A minibinder for a 23S rRNA methyltransferase

A tryptophan stood out at this site as the only residue contributed by a strand, among loops and helices bearing both hydrophobic and acidic side chains. It belonged to the target, the 23S rRNA (uridine(2479)-2'-O)-methyltransferase of Alphaproteobacteria. Every structure here was computed, and every verdict on binding was a prediction from a modeled interface, not a measurement.

The target sequence: MEFNPNQRQGAVKQITSHSNPIVKEIKGLVAQRKHRRDSGLFVAEGLKLATDALEAGWGVRYLALGPEARENKTALDAAAKAKARGALILEVSNAVLGAITRRDNPQMVVGVYEQQTLSLADITPENSTTWIVLDRVRDPGNLGTIMRTGDAVGASGVVLIDDTTDPFAVECVRATMGSLFHMPIVRCSSDEFISFRKNWPGPVVGTHLRGTKDYRAVQYKEPVLLMMGNEQAGLSDKLADACSDLVKIPQAGQADSMNLAVATAVMLYEVRRDYLKL

The 69-residue starting binder: DDEEEYREFFREVARHQLRRARERGQGPDFWPYARRRMYYFARSRLPHFSKKELERMLDEVMKEVLEEQ

This is the structural model for those sequences.
Amino acid sequence: MEFNPNQRQGAVKQITSHSNPIVKEIKGLVAQRKHRRDSGLFVAEGLKLATDALEAGWGVRYLALGPEARENKTALDAAAKAKARGALILEVSNAVLGAITRRDNPQMVVGVYEQQTLSLADITPENSTTWIVLDRVRDPGNLGTIMRTGDAVGASGVVLIDDTTDPFAVECVRATMGSLFHMPIVRCSSDEFISFRKNWPGPVVGTHLRGTKDYRAVQYKEPVLLMMGNEQAGLSDKLADACSDLVKIPQAGQADSMNLAVATAVMLYEVRRDYLKL
Amino acid sequence: DDEEEYREFFREVARHQLRRARERGQGPDFWPYARRRMYYFARSRLPHFSKKELERMLDEVMKEVLEEQ
Repeated sequence: MEFNPNQRQGAVKQITSHSNPIVKEIKGLVAQRKHRRDSGLFVAEGLKLATDALEAGWGVRYLALGPEARENKTALDAAAKAKARGALILEVSNAVLGAITRRDNPQMVVGVYEQQTLSLADITPENSTTWIVLDRVRDPGNLGTIMRTGDAVGASGVVLIDDTTDPFAVECVRATMGSLFHMPIVRCSSDEFISFRKNWPGPVVGTHLRGTKDYRAVQYKEPVLLMMGNEQAGLSDKLADACSDLVKIPQAGQADSMNLAVATAVMLYEVRRDYLKL
Repeated sequence: DDEEEYREFFREVARHQLRRARERGQGPDFWPYARRRMYYFARSRLPHFSKKELERMLDEVMKEVLEEQ
């Protein structure tokens, strides 16, 4: 809920020192997955992402405003909204922003948000379009681009299996261009997914070297699980065995392989082909 | 627990979705899709609600929003 009657109003705090405990906390969130996991927090850079988070009703812990932001109407409006919801507004120097972000020209706004995830048990076929199921995807840029494309085509969310990279790492968050705040995230093990899949009523389609079907030959009647694998190894054998269909994207060129995010985009536009209209 | 407060929040989300759909020239066929997107948004915000409670609330809220227009 965007507003809780019993929730305390936020505050404004001026921070002038790099040694301030809050600055150290934010730097830890940027640098280390363990800190993000243990706190349930993450960092997103920029006013656009702050606006997206607030519109989507995500919990805001801190909103850091540099000097430029304090003269920007949109940033001040975002700060007022965040403060009303209990966030601590940090008035910081450009030096502190640079230290937090490790950038010479930092974004004028940096936010710290509460992570949101769902469980496999929260997924229901009747409320789903397509879930993008990612087996051990390691590149944060690929993950962020996949989430952005999933948002564009109307996918229900992503399911991250096993060692898939942290969606809340700064690099991934940036690559989503705000779609992170609109794309449900589920994490699970491969064994948990395989148990869940047994009751799925629609197509479970994976790209895999064992596939003999053209990806265009499958009938993608909702709800769909789209299975995409590790950048080098592809889907594990266990997950490939759980698919109802294994397909290939035909290739005519000399390249060794297609980038995972590009391959996923090709698949998503075919899966959602009949549902996307101008 | 103020259920009306939750309902008003989701009315605002639904109004935003309808406005965006109209700006993009999307007809009423977009509305069932918007409903499915809102389910997972509501699921994440209201973990204590059952599936049926969420579905009922969202169906009621989205009907109300359509009737305003």

The binder initially leaned on its second helix, with Y40 against that tryptophan, target W131. Each variant carried binder mutations made on the template, the best design up to that point.

The first variant, E5A with R45Y, left the prediction about level, and neither mutation was kept. In helix 1, alanine touched target P5 as glutamate had. In helix 2, the tyrosine traded target M1 for packing on F3 and hydrogen bonds to G57 and Q116, without evident benefit.

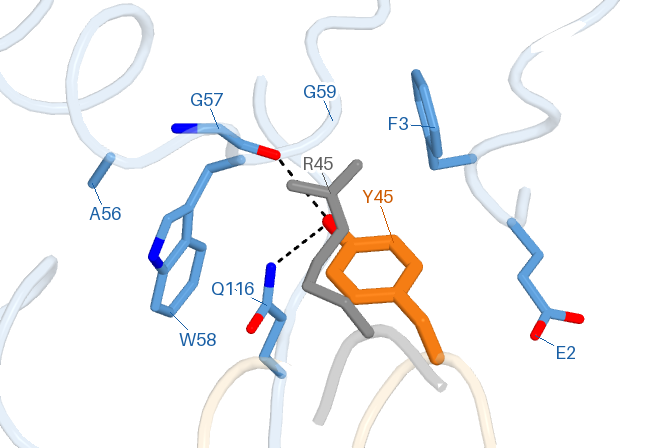
R45Y near target F3, G57 and Q116, with the old side chain gray, the new one orange and target residues blue. The close-ups each come from a single predicted structure, whose polar contacts are dashed; the discussion ignores those that don't recur across predictions.

E5I, R35L and R43W together were expected to hurt badly. The model could not place this binder reliably. Leucine could not reproduce the hydrogen bond from R35, in helix 2, to target N127, and tryptophan may have been too bulky beside target L118 and D122.

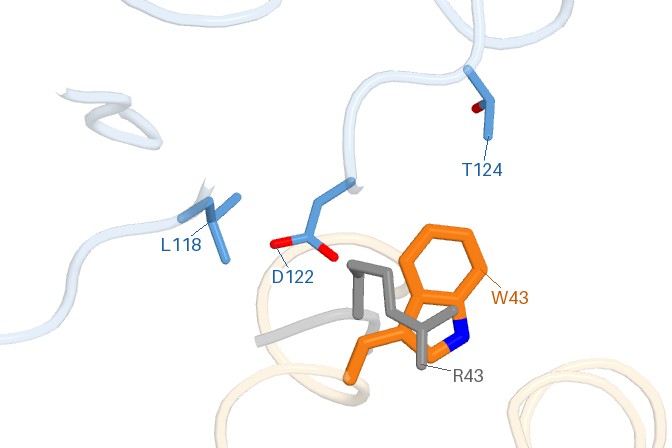
R43W beside target L118, D122 and T124.

Pairing E5Q with R36L was computed to be unfavorable. Glutamine let go of target P5. In helix 2, leucine gave up arginine's salt bridge to target E222 and settled against W131, S156 and P184 as the binder shifted. The new hydrophobic packing apparently did not repay those losses.

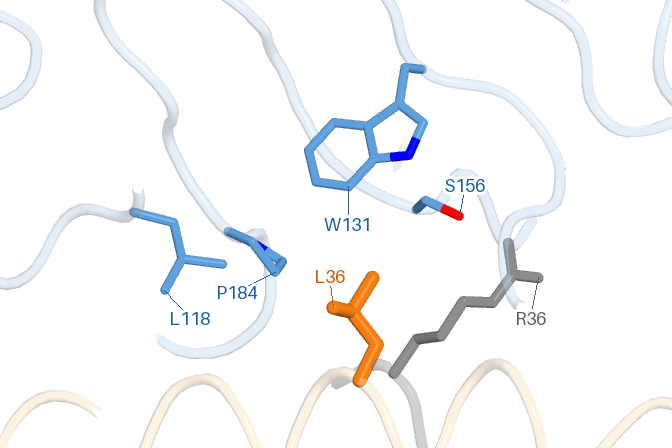
R36L near target W131, S156 and P184, with the old binder laid onto the new pose.

The variant with H16N, Y39F and R45Q came out far ahead in the prediction and became the template. In helix 1, asparagine hydrogen-bonded to the backbone of target E55, where histidine had made no lasting contact. In helix 2, F39 added target T124 to its packing on N127, while Q45 left target M1 to bond with the backbone of F3. Binder R19 and R20 also gained salt bridges to target E55 and D52. Engaging helix 1 plausibly drove the gain, though no single mutation could be credited.

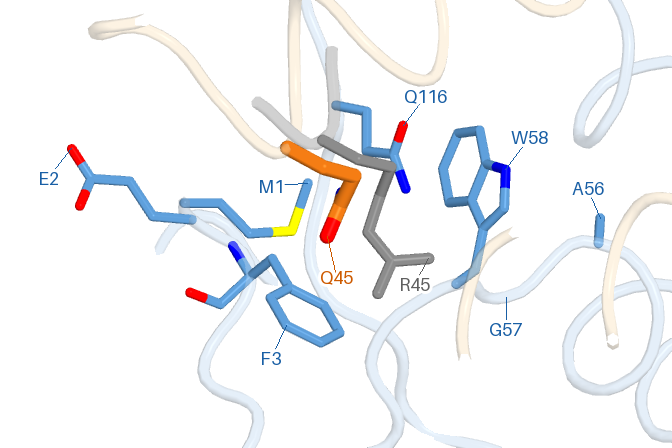
R45Q beside target M1, E2 and F3.

With Y33Q, F39P and E55I, the binder was far less likely to bind, by the model, and found no dependable placement. Y33, in helix 2, had bonded to the backbone of target A155, and binder E55, in helix 3, to target N127. Both bonds were at risk, and proline probably disrupted helix 2.

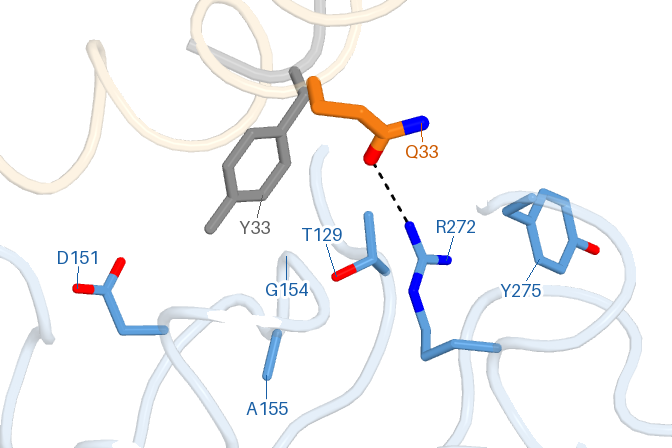
Y33Q near target T129, G154 and A155.

F9W, V13I and F41L were predicted to destabilize the complex greatly. In helix 1, tryptophan kept phenylalanine's contacts with target F3 and G57, but isoleucine only grazed target A56, where valine had packed. In helix 2, leucine lost F41's packing on target G57 and Q116. All three stayed hydrophobic, so shape seemed to matter.

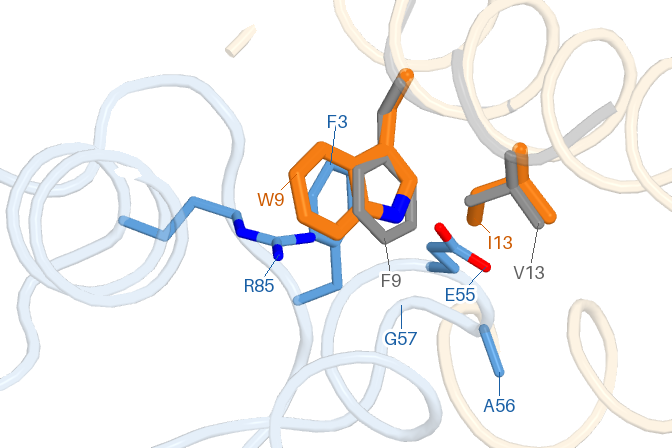
F9W and V13I near target F3, A56 and G57.

Combining F41Y, R43V and Q45H put the design far behind in the prediction. Tyrosine moved to target A56, valine forfeited the salt bridge to target D122, and histidine exchanged the bonds to target F3 for one to G57. Valine still touched target L118, suggesting that packing could not stand in for charge.

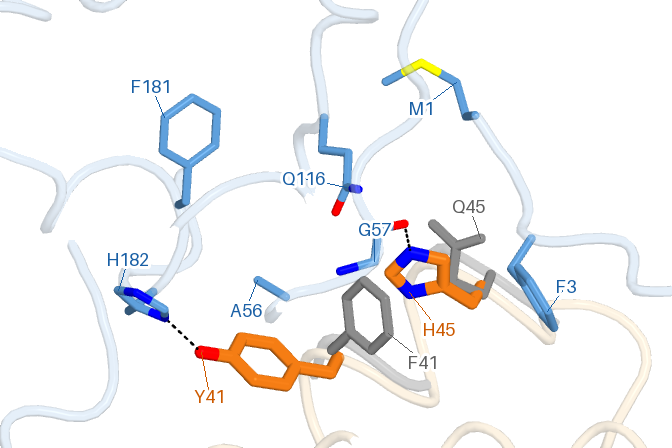
Q45H and F41Y near target F3, A56 and G57.

F9S with Y40F was computed to be strongly unfavorable. Serine fell away from target F3 and G57. Phenylalanine stayed against target W131 but lost tyrosine's hydrogen bonds to S128 and the backbones of T124 and N127. Either the missing ring or the missing hydroxyl could have been responsible.

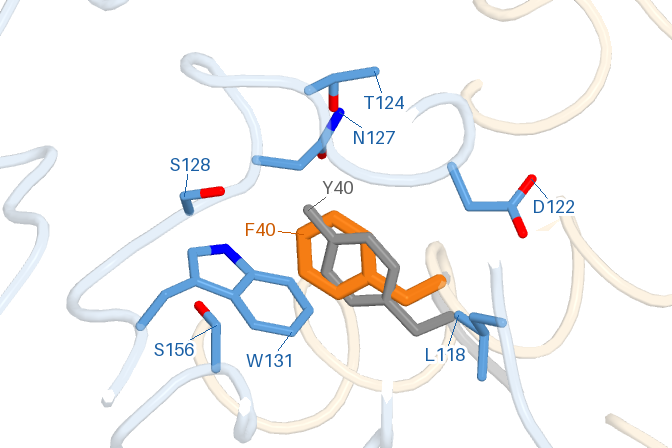
Y40F among target T124, N127, S128 and W131.

R19K, R35H and F41Y made binding far less likely, by the model. The original residues had met target E55, N127 and the G57 region, respectively. Shorter replacements for the arginines may have lacked reach, but no trustworthy structure emerged to show it.

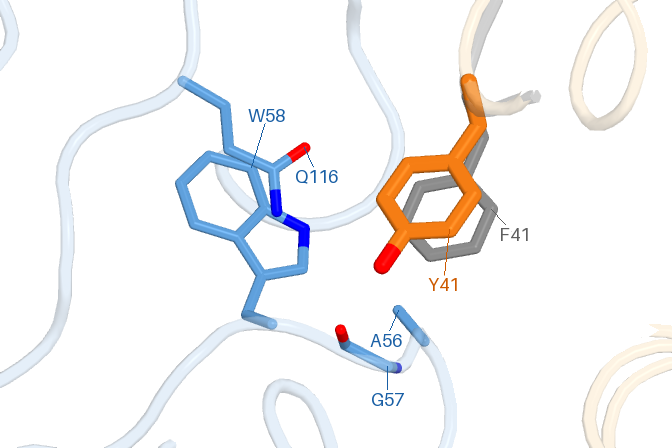
F41Y near target A56, G57, W58 and Q116.

E5A with F9H was expected to help, and both mutations entered the template. Alanine still touched target P5, and histidine still lay against target F3 and G57, so the local contacts did not explain the gain. Elsewhere, binder F41 moved onto target W58, H182, M183 and P184, perhaps a better seat for its ring.

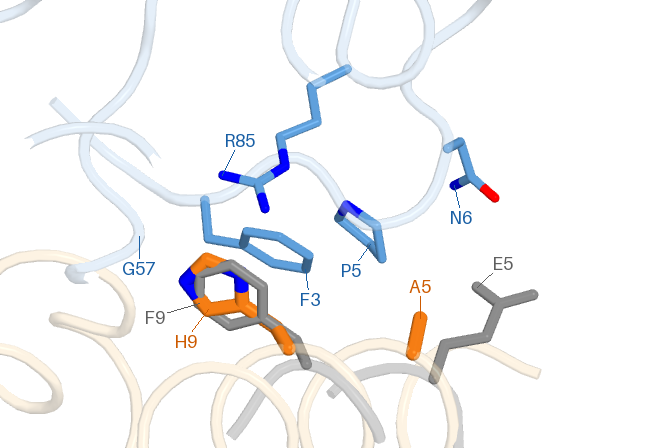
F9H and E5A beside target F3, P5 and G57.

The prediction fell sharply behind for R20E, F39V and P47I, with no reliable arrangement of the complex. Glutamate put a negative charge where R20 had paired with target D52, probably causing repulsion. The variant also removed the F39 ring and the loop proline that had rested on target E2.

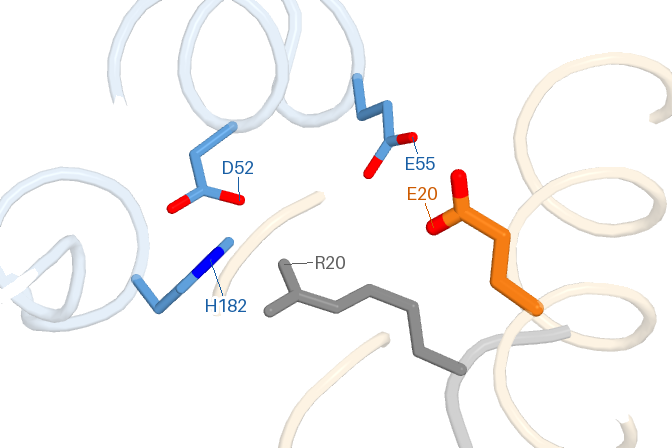
R20E near target D52, E55 and H182.

R20G, F41H and R43H were predicted to destabilize the complex severely. Glycine abandoned target D52 and H182, and H41 scarcely met the surface phenylalanine had covered. H43 hydrogen-bonded to target D122 but lost the salt bridge and the contact with L118, as might be expected of a shorter, mostly neutral side chain.

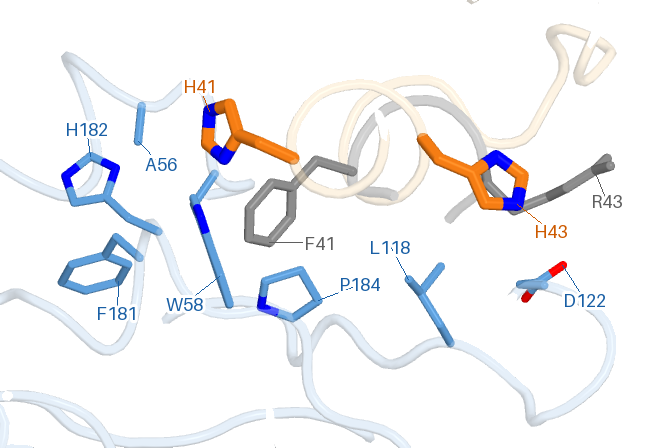
F41H and R43H near target W58, L118, D122 and H182.

For Y33F with F41S, the computed effect was highly unfavorable. Phenylalanine stayed on target T129 and G154 but had no hydroxyl to bond with A155. Serine merely brushed target A56, presumably too small and polar to cover the patch around W58.

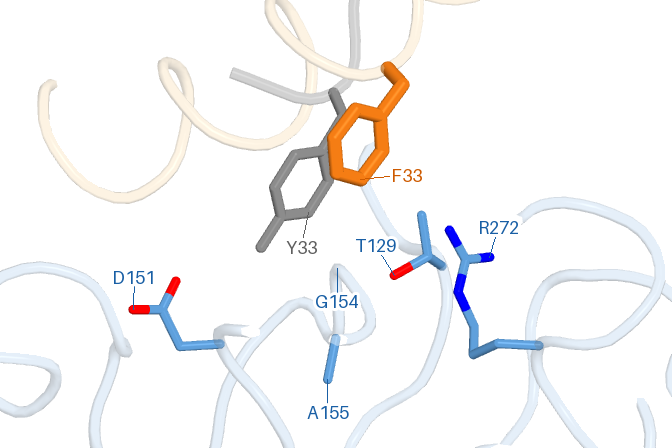
Y33F beside target T129, G154 and A155.

V13A, F39M and L46A were expected to hurt a great deal. A13 lost its packing on target A56, and A46, in the loop, lost target F3. Flexible methionine only skimmed target N127, where the flat ring had covered both T124 and N127. Thinner packing in several places probably added up.

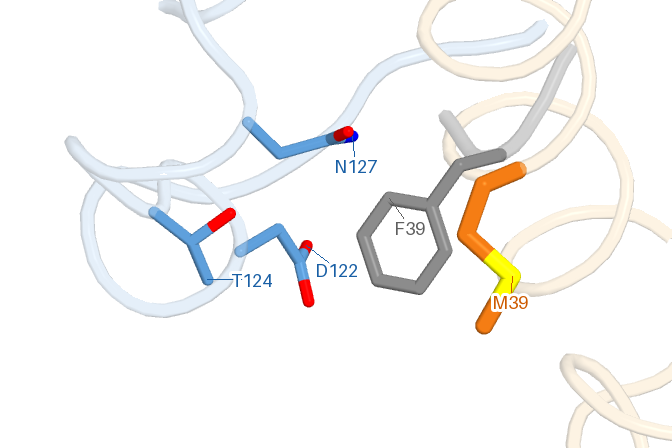
F39M near target T124 and N127.

F39S with R43K came out behind in the prediction. Serine made no lasting contact with the target, and lysine kept target L118 but lost D122. Positive charge alone apparently did not secure that salt bridge.

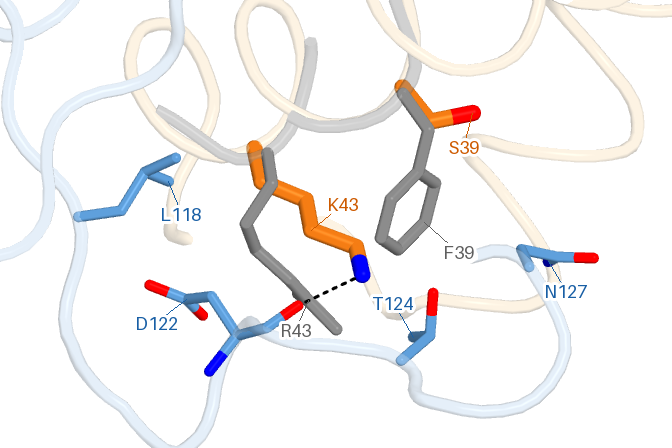
R43K and F39S near target L118, D122, T124 and N127.

The best design overall carried E5A, F9H, H16N, Y39F and R45Q, and was far more likely to bind than the starting binder, by the model.

Its sequence: DDEEAYREHFREVARNQLRRARERGQGPDFWPYARRRMFYFARSQLPHFSKKELERMLDEVMKEVLEEQ

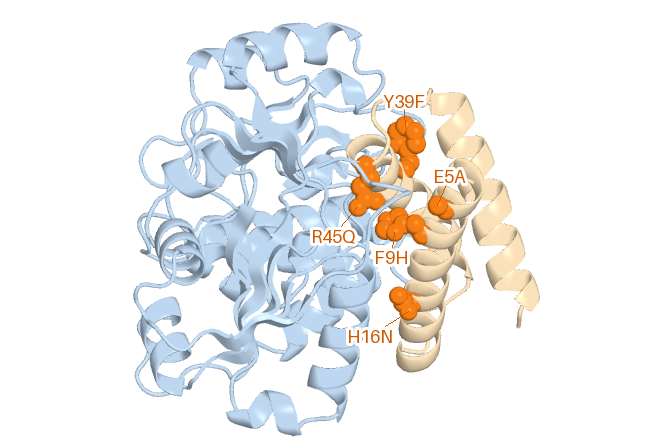
The whole final complex, with the target pale blue, the binder pale orange and side chains that differ from the start as orange spheres.

The predictions favored a binder that engaged this target with both of its first two helices, although mutations always came in groups, leaving individual roles inferred. On helix 2, they favored tyrosines at 33 and 40 for packing and hydrogen bonding, phenylalanine at 39 against target T124 and N127, and phenylalanine at 41 against target W58 and H182. Arginines at 36 and 43 suited target E222 and D122, and glutamine at 45 lay along the backbone of target F3.

On helix 1, they favored a modest ring such as histidine at 9, valine at 13, asparagine at 16, and arginines at 19 and 20 facing target E55 and D52. They disfavored variants that shortened the interface arginines or reversed their charge, stripped the hydroxyl from binder Y33 or Y40, put proline in helix 2, or replaced binder F41.